# Mutating a minibinder against a VapC45 PIN like domain

The surface this binder covers is mostly helical, with small and nonpolar side chains lying among arginines and acidic residues. It belongs to the VapC45 PIN like domain-containing protein from Actinomycetes, and the sequence shown may be just one domain of that protein.

Target sequence: MFIDRGMGSRIVPDGLRAAGWDVETMDERYGPEVSKGLSDVRWIAEAATAGDVILCKDRRVASNPLEAQTIYMHDARVFVLANQNITGPHMLRWLIANEDRIFRWAIRAGPYVVAVHEQRLERLRLNYP

Starting binder, 76 residues: MSRAERSRRYEATAARLAAGLRALGLEATPEEVEALGILSVFLPERGVEKFNPDKSFDTLLAESKEFIEQVQREAQ

The predicted pose of the binder on its target:
């Protein structure tokens, strides 16, 4: 899985790895300097083309016009947090608690944006076309 | 186990780990300590032995020290 910088500290990627997830961050793929300047359109398109499942914090990628278009056009498989204001440890908890649900969804072809709640998943409406 | 029981368990484990890490001279942030508590509850439920608090506390503390050192090293 490819993890957006919006997931915050190293706690989330390192915690998911401790739980057995295969993850890569924007800083690891692009380096910290290039990563700071990347647009959402660019990194989503590149991650989807690489065959990655995407984890990001901000559910608005499903509703914002440019991000929604990018997800649609590249068949992106995107998971977001249903609450974008939770801390890194709580993001980690929610993702681990939903591991089986996320994994079953992740074999499905895109495009989709699926919100991760504490104990369930919710498919979001994509605002494109 | 209820959500409230899980929260109490990982908070208790996190507090014990925070004290132990401090005795080893390692300053973990509140978020790093909370993450350890969460791993100690959820990973054993998934069949993962790492961070299992039913093992010796010394083992749990050594695993926790390694995790925190890696998190802090990568933050530089």
């Amino acid at each position: 899985m490819f993890i957006d910088r919006g997931m915050g500290s190293r706690i989330v990627p390192d915690g998911l790895r401790a739980a057995g997830w295969d993850v890569e961050t924007m800083d690891e793929r692009y380096g910290p300097e290039v990563s700071k300047g990347l647009s959402d359109v660019r990194w989503i398109a590149e991650a989807a083309t690489a065959g990655d499942v995407i984890l990001c914090k901000d559910r608005r990628v499903a509703s914002n016009p440019l991000e929604a278009q990018t997800i649609y056009m590249h068949d992106a498989r995107v998971f977001v947090l249903a609450n974008q204001n939770i801390t890194g440890p709580h993001m980690l908890r929610w993702l681990i608690a939903n591991e089986d649900r996320i994994f079953r969804w992740a074999i499905r072809a895109g495009p989709y944006v699926v919100a991760v709640h504490e104990q369930r998943l919710e498919r979001l409406r994509l605002n494109y076309p | 186990m209820s959500r409230a029981e899980r929260s109490r368990r990982y908070e208790a484990t996190a507090a014990r780990l925070a004290a132990g890490l401090r005795a080893l001279g390692l300053e973990a942030t509140p978020e790093e300590v909370e993450a350890l508590g969460i791993l100690s509850v959820f990973l054993p439920e998934r069949g993962v032995e790492k961070f299992n608090p039913d093992k010796s506390f010394d083992t749990l503390l050594a695993e926790s020290k390694e995790f925190i050192e890696q998190v802090q090293r990568e933050a530089q």

The binder's second helix lays Ile38, Leu39, Phe42 and Leu43 across target Pro89, Leu92, Arg93, Ile96, Ala97 and Ala19. Its first helix reaches target Arg93 and Glu118, while its third covers target Arg10, Asp14 and Gly15. All structures and binding outcomes here are computed, with no experimental backing. Each design is made from the running best, initially the starting binder, and its mutations carry forward only if predicted binding improves.

1. The modeled complex suggests that p.Val71Arg loosens binding relative to the running best. Val71, on helix 3, rests against target Asp14. Arginine might seem a natural partner for that acid, but the variant cannot be placed reliably on the target. The long side chain may not fit where the compact valine does, and Val71 stays.

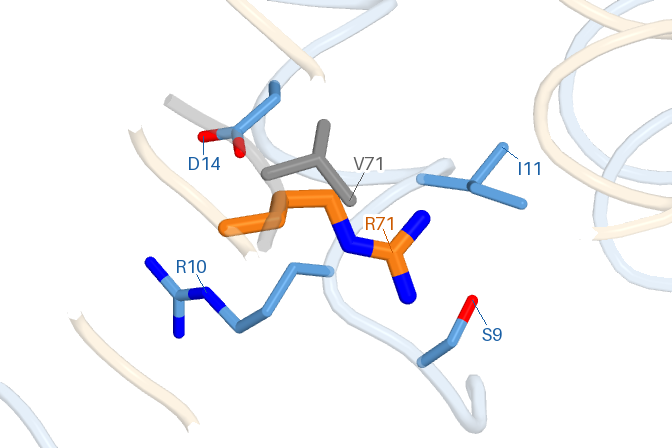
The p.Val71Arg variant laid onto the earlier pose, with the old side chain gray, the new one orange, and target Arg10, Ile11 and Asp14 blue. Here and below, any dashes link polar atoms that lie close in one sampled model; the description keeps to bonds found in a majority of the models.

2. Of the running best and the p.Arg3Glu variant, the better predicted binder is the variant. Arg3, on helix 1, forms a salt bridge with target Glu118, whereas Glu3 pairs with target Arg93. The new pairing appears to outweigh the cost of placing an acid near Glu118, showing how a charge reversal can switch partners on a surface of mixed charge. Glu3 is carried forward.

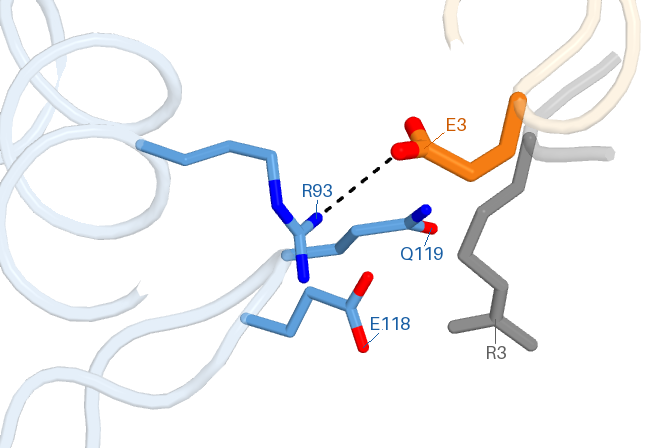
The p.Arg3Glu mutation beside target Arg93, Glu118 and Gln119.

3. The p.Glu74Lys variant is predicted to be a weaker binder than the running best. Glu74, on helix 3, makes a salt bridge with target Arg10 while lying close to target Asp14. Lysine pairs with Asp14 instead, but gives up Arg10 and approaches the positive charge of target Arg17. This exchange of partners seems a poor one, and the mutation is dropped.

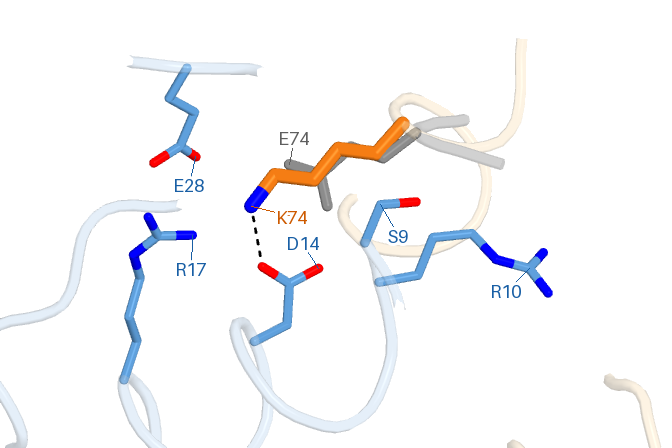
The p.Glu74Lys mutation with target Arg10, Asp14, Arg17 and Glu28.

4. Modeling suggests that p.Glu3Leu with p.Leu43Pro greatly loosens binding. In the running best, Glu3 pairs with target Arg93 and Leu43 touches target Ala19; the variant has no dependable bound arrangement. Leucine cannot form a salt bridge, and proline lacks the backbone hydrogen-bond donor that a regular helix needs. Either could be responsible, and neither is kept.

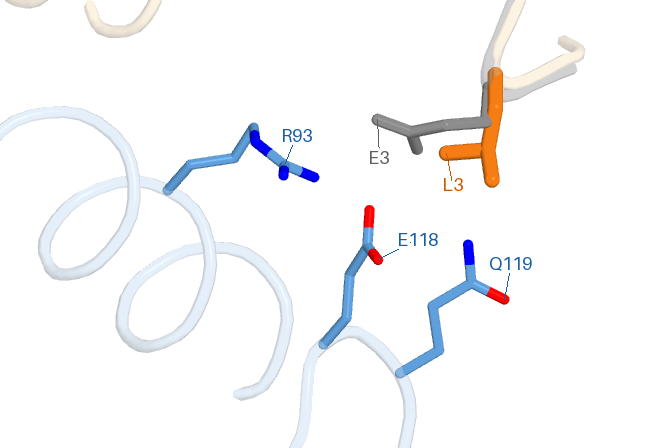
The p.Glu3Leu mutation, overlaid on the earlier pose, near target Arg93, Glu118 and Gln119.

5. Between the running best and the p.Glu74Asp variant, the prediction favors the variant. Aspartate, one methylene shorter, keeps the salt bridge to target Arg10. It remains near target Asp14 but is no longer close to target Glu28, which may ease repulsion. Elsewhere, binder Phe67 gains contact with target Ala18, while binder Leu39 and Arg46 lose their packing against target Gly15 and Ile96, respectively. Asp74 joins Glu3 in the running best.

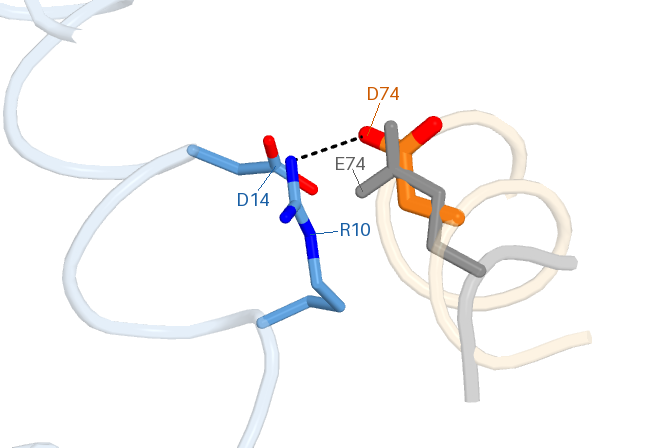
The p.Glu74Asp mutation beside target Arg10 and Asp14.

6. The variant carrying p.Leu43Tyr and p.Phe51Asn is expected to bind far more weakly than the running best. Leu43 sits against target Ala19, and Phe51, in a binder loop, grazes target Ala18. The variant's placement is too uncertain to describe new contacts. Tyrosine may crowd the interface, or asparagine may remove nonpolar support from the loop. Both are discarded.

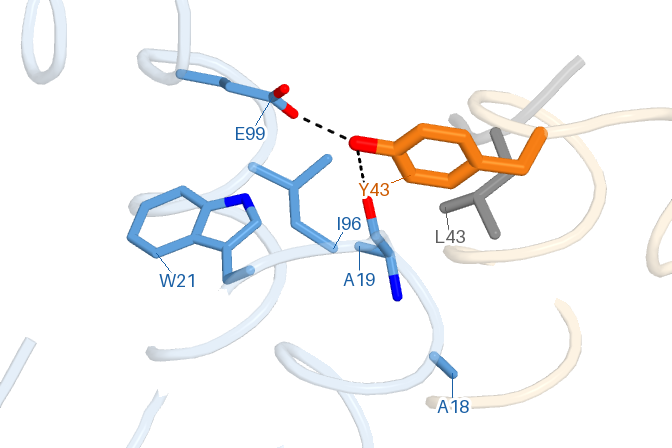
The p.Leu43Tyr mutation among target Ala18, Ala19, Trp21 and Ile96.

7. The modeled complex indicates that p.Gln70Ala loosens binding. Glutamine and alanine at this helix 3 position both make only marginal contact with target Asp14, so the local contacts explain little. Binder Phe67 does lose its contact with target Ala18, which suggests an indirect effect on how the helix sits. Gln70 stays.

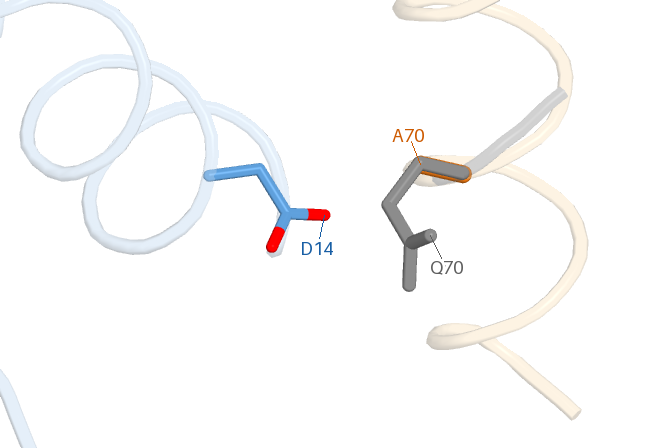
The p.Gln70Ala mutation near target Asp14.

8. Of the running best and the p.Asp74His variant, the better predicted binder is the running best, by a wide margin. Histidine still lies against target Arg10, makes a backbone hydrogen bond with it, and also hydrogen bonds to target Asp14. The salt bridge to Arg10 disappears, however. These hydrogen bonds apparently cannot replace the charge pair, so Asp74 is retained.

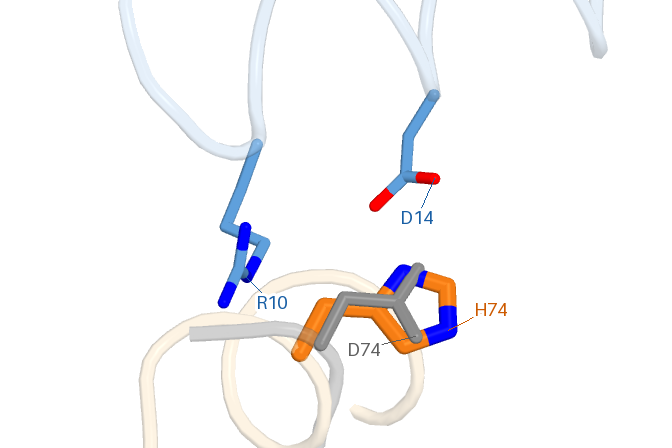
The p.Asp74His mutation with target Arg10 and Asp14.

9. The design combining p.Glu31Trp and p.Arg46Leu is a weaker predicted binder than the running best. On helix 2, Glu31 touches target Pro89, and tryptophan extends that contact to Ile11, Thr87 and Gly88. Farther along, Arg46 loses its salt bridge to target Glu99, with leucine only brushing Glu99 and Ile96. The broader packing may not repay the lost charge pair, though the two effects cannot be separated. Neither mutation is kept.

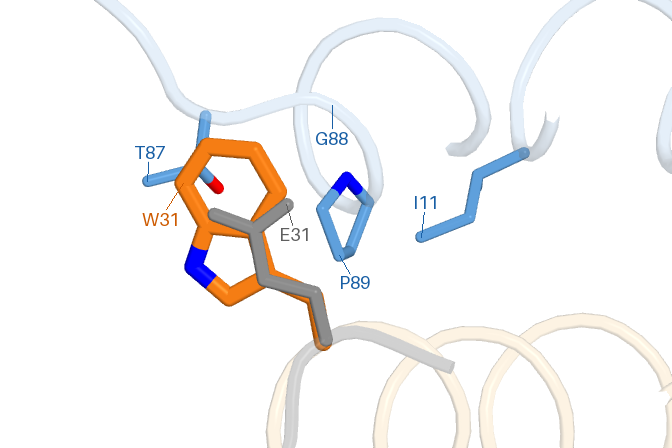
The p.Glu31Trp mutation beside target Ile11, Thr87, Gly88 and Pro89.

10. Modeling suggests that p.Phe67Leu sharply loosens binding. Phe67, on helix 3, covers target Asp14, Gly15 and Ala18, and with leucine no convincing complex emerges. Glycine and alanine leave a shallow surface on a helix, which a broad aromatic ring can plausibly cover better than a smaller, branched side chain. Phe67 stays.

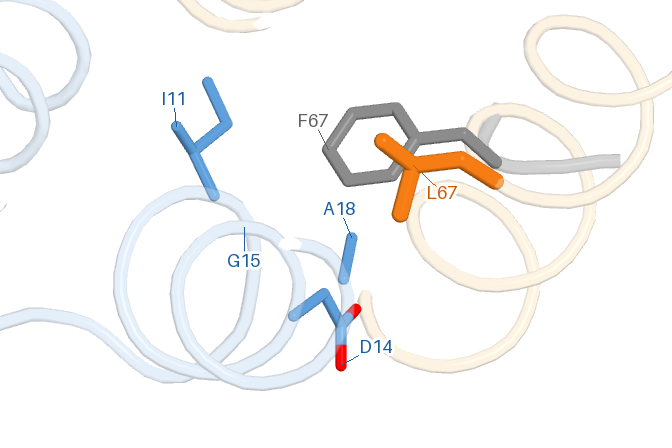
The p.Phe67Leu mutation with target Ile11, Asp14, Gly15 and Ala18.

11. Between the running best and the variant with p.Tyr10Leu and p.Ile38Tyr, the prediction strongly favors the running best. Tyr10 lies against target Arg93, whereas Leu10 makes no consistent target contact. Tyr38 preserves isoleucine's contacts with target Pro89 and Arg93 and adds packing and a hydrogen bond to target His90, yet binder Glu3 loses its salt bridge to Arg93. Disruption around that arginine may outweigh the gain, and the pair is dropped.

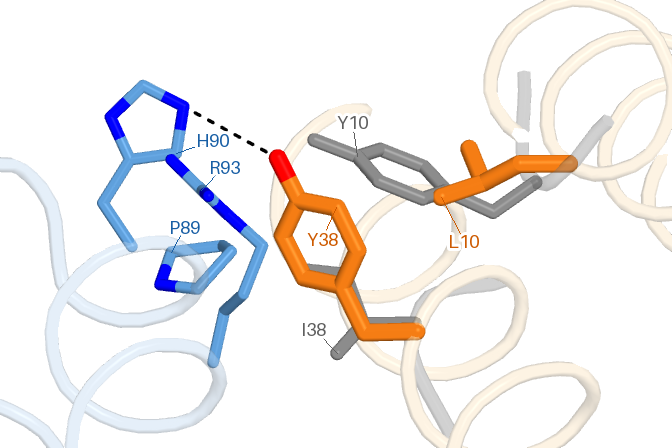
The p.Ile38Tyr and p.Tyr10Leu mutations around target Pro89, His90 and Arg93.

12. The variant with p.Glu31Asp and p.Leu43Ile is computed to bind more weakly than the running best. Both positions keep their partners, Asp31 touching target Pro89 and Ile43 touching target Ala19. The losses lie elsewhere: binder Glu3 no longer pairs with target Arg93, and binder Leu39 leaves target Leu92. Even conservative mutations may shift how a binder sits. Neither carries forward.

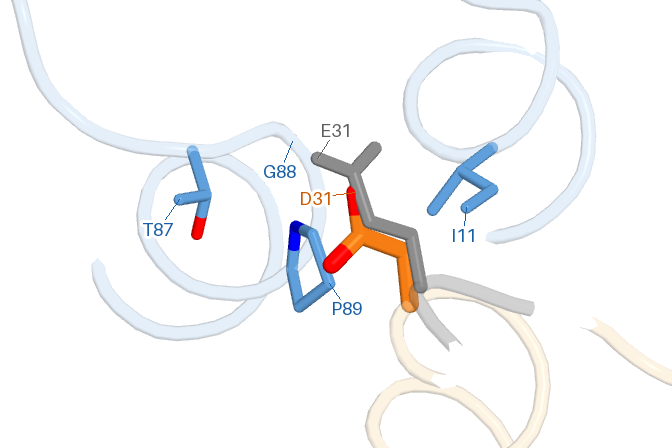
The p.Glu31Asp mutation near target Ile11, Thr87, Gly88 and Pro89.

13. The prediction is that p.Glu31Trp with p.Val71Arg greatly loosens binding. The original residues contact target Pro89 and Asp14, respectively, but the variant has no trustworthy pose. This fits the behavior of Arg71 alone in design 1, although tryptophan's share remains unknown. The running best is unchanged.

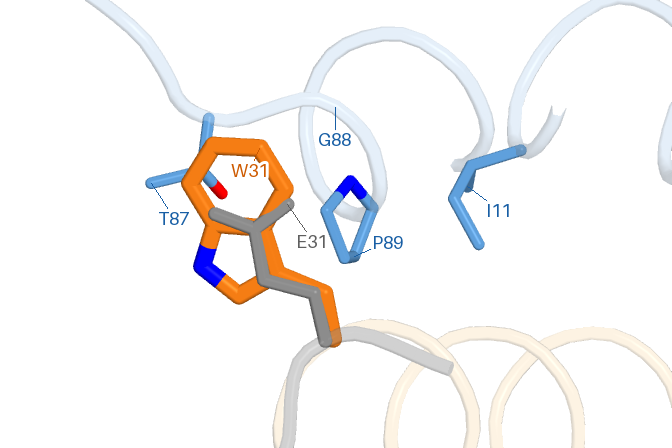
The p.Glu31Trp mutation with target Ile11, Thr87, Gly88 and Pro89.

14. Of the running best and the design with p.Glu34Met and p.Ala35Trp, the running best is much the better predicted binder. Glu34 rests on target Pro89 and hydrogen bonds to target His90, while Ala35 lightly touches target Ile11, Pro89 and Leu92. The variant's contacts cannot be assigned with confidence. Methionine lacks the carboxylate for that hydrogen bond, and tryptophan may overfill the space around alanine. Both are set aside.

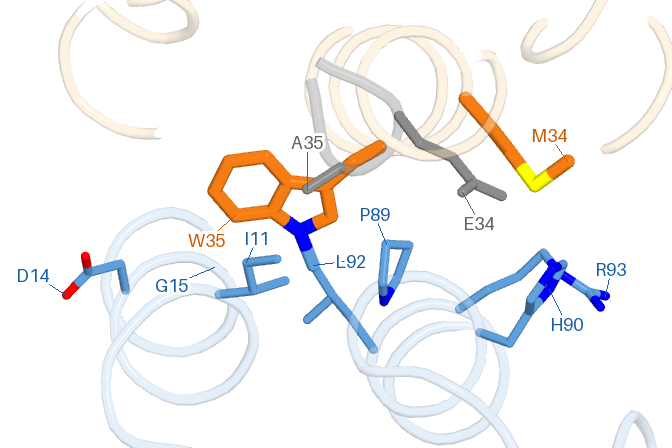
The p.Ala35Trp and p.Glu34Met mutations among target Ile11, Pro89, His90 and Leu92.

15. The variant carrying p.Leu39His and p.Asp74Phe is expected to be a weaker binder than the running best. Leu39 had packed against target Leu92, and Asp74 had paired with target Arg10. The binder now adopts a different pose: His39 hydrogen bonds to target Gln69 and His74 and touches target Thr70 and Met73, while binder Phe74 meets target Pro65 and Asn127. Losing a nonpolar contact and a charge pair together may make the original site less attractive. Neither mutation is kept.

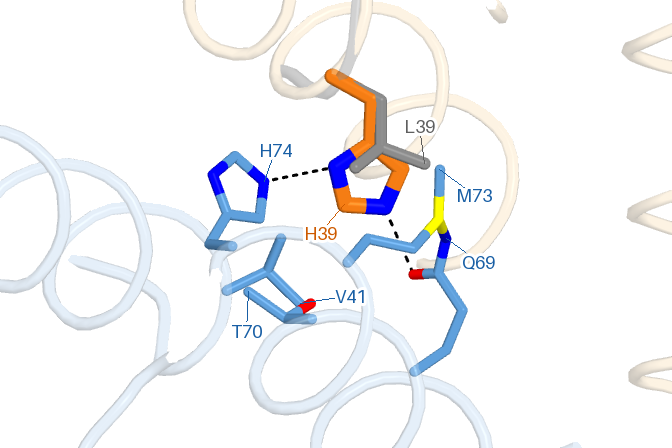
The p.Leu39His mutation, with the old binder laid onto the new pose, near target Gln69, Thr70, Met73 and His74.

16. The modeled complex suggests that p.Leu39Met loosens binding. Methionine maintains leucine's contact with target Leu92, and binder Leu43 gains contact with target Ile96, but the salt bridge from binder Glu3 to target Arg93 is lost. The longer, more flexible side chain may seat helix 2 differently, with consequences for helix 1. Leu39 stays.

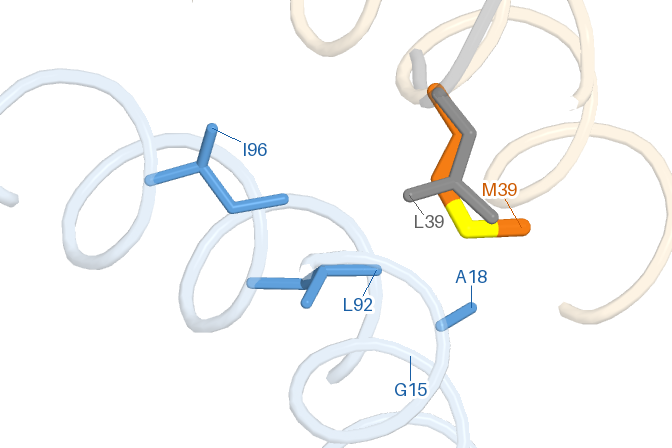
The p.Leu39Met mutation among target Gly15, Ala18, Leu92 and Ile96.

17. Between the running best and the p.Gln70Arg variant, the better predicted binder is the running best. Where glutamine only skims target Asp14, arginine packs against it and forms a salt bridge. It also comes close to target Arg17, and that repulsion may offset the attraction. Gln70, favored over both alanine and arginine, is retained.

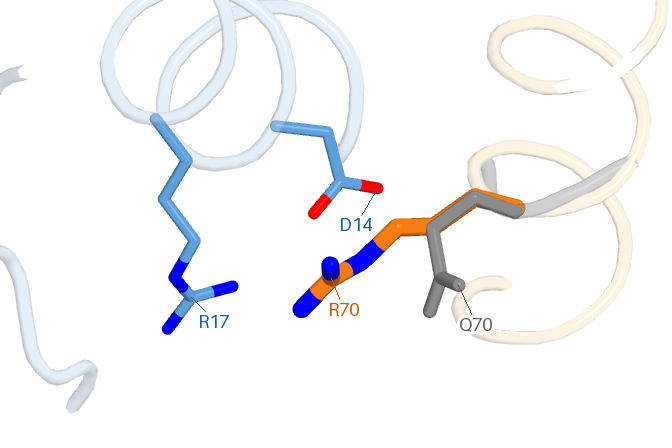
The p.Gln70Arg mutation beside target Asp14 and Arg17.

18. The design combining p.Tyr10Ile and p.Phe42Leu is predicted to be a far stronger binder than the running best. Ile10 keeps tyrosine's contact with target Arg93, and Leu42 holds target Arg93 and Ile96 while giving up Ala97. Around them, binder Ser7 gains a hydrogen bond to Arg93, Leu39 regains target Gly15, and Leu43 reaches target Ile96. Replacing two aromatic rings with smaller aliphatic groups may let the helices settle closer to the target. Neither mutation can be credited alone, and both are carried forward.

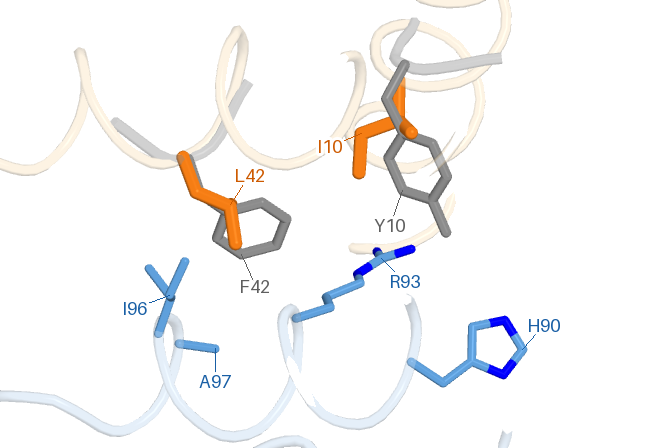
The p.Phe42Leu and p.Tyr10Ile mutations around target His90, Arg93, Ile96 and Ala97.

19. The modeled complex indicates that p.Glu32Asp loosens binding. Either acid at this helix 2 position makes only glancing contact with target Ile11, so the contacts do not explain the result. Aspartate's lower tendency to form helices is one possible cause. Glu32 stays.

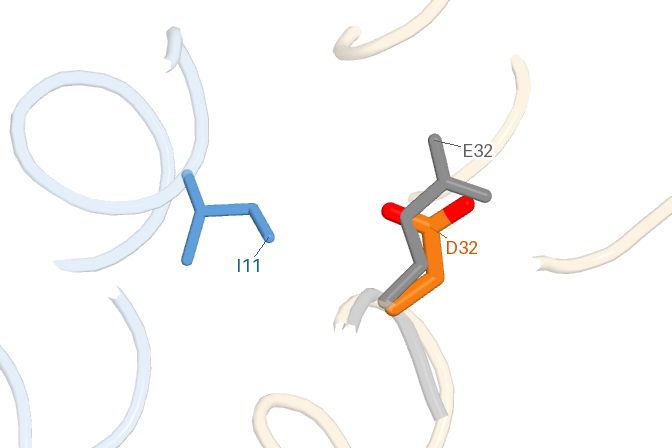
The p.Glu32Asp mutation near target Ile11.

The overall best is design 18, which carries p.Arg3Glu, p.Tyr10Ile, p.Phe42Leu and p.Glu74Asp. It is predicted to bind far better than the starting binder, and its interface is modeled with confidence.

Final binder: MSEAERSRRIEATAARLAAGLRALGLEATPEEVEALGILSVLLPERGVEKFNPDKSFDTLLAESKEFIEQVQRDAQ

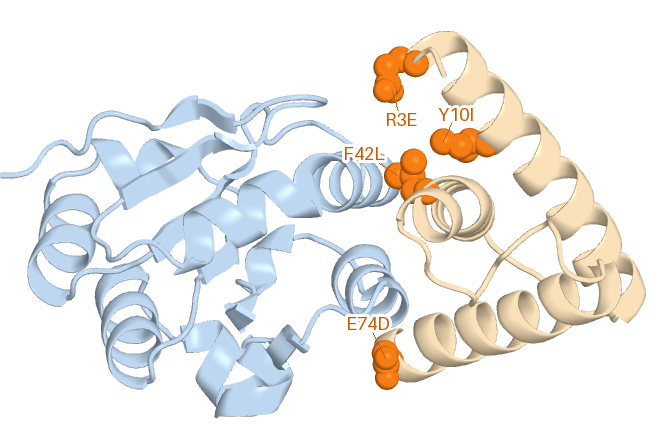
The whole final complex, with the target pale blue, the binder pale orange, and side chains that differ from the start as orange spheres.

Against this target, the predictions favor a center of medium-sized aliphatic side chains on helix 2. Binder Ile38 covers target Pro89 and Arg93, Leu39 covers Gly15 and Leu92, Leu42 covers Arg93 and Ile96, and Leu43 covers Ala19 and Ile96. On helix 3, they favor the aromatic Phe67 over target Gly15 and Ala18, with compact Val71 and neutral Gln70 beside target Asp14.

Around that center, the preferred design gives target Arg10 and Arg93 an acidic partner each, in binder Asp74 and Glu3. Arg93 also receives a hydrogen bond from binder Ser7 and packing from Ile10, which is favored together with Leu42. Binder Glu34 keeps its hydrogen bond to target His90, and binder Arg46 its salt bridge to target Glu99.

The predictions argue against basic residues at binder positions 70, 71 and 74, against losing the ring at 67, and against mutations that separate Glu3 from target Arg93. Large aromatics at 31, 35, 38 or 43 and proline at 43 also deserve caution, although they appear only in paired mutations. Above all, an added contact does not ensure better predicted binding, so each one has to be weighed against nearby charges and the contacts lost elsewhere.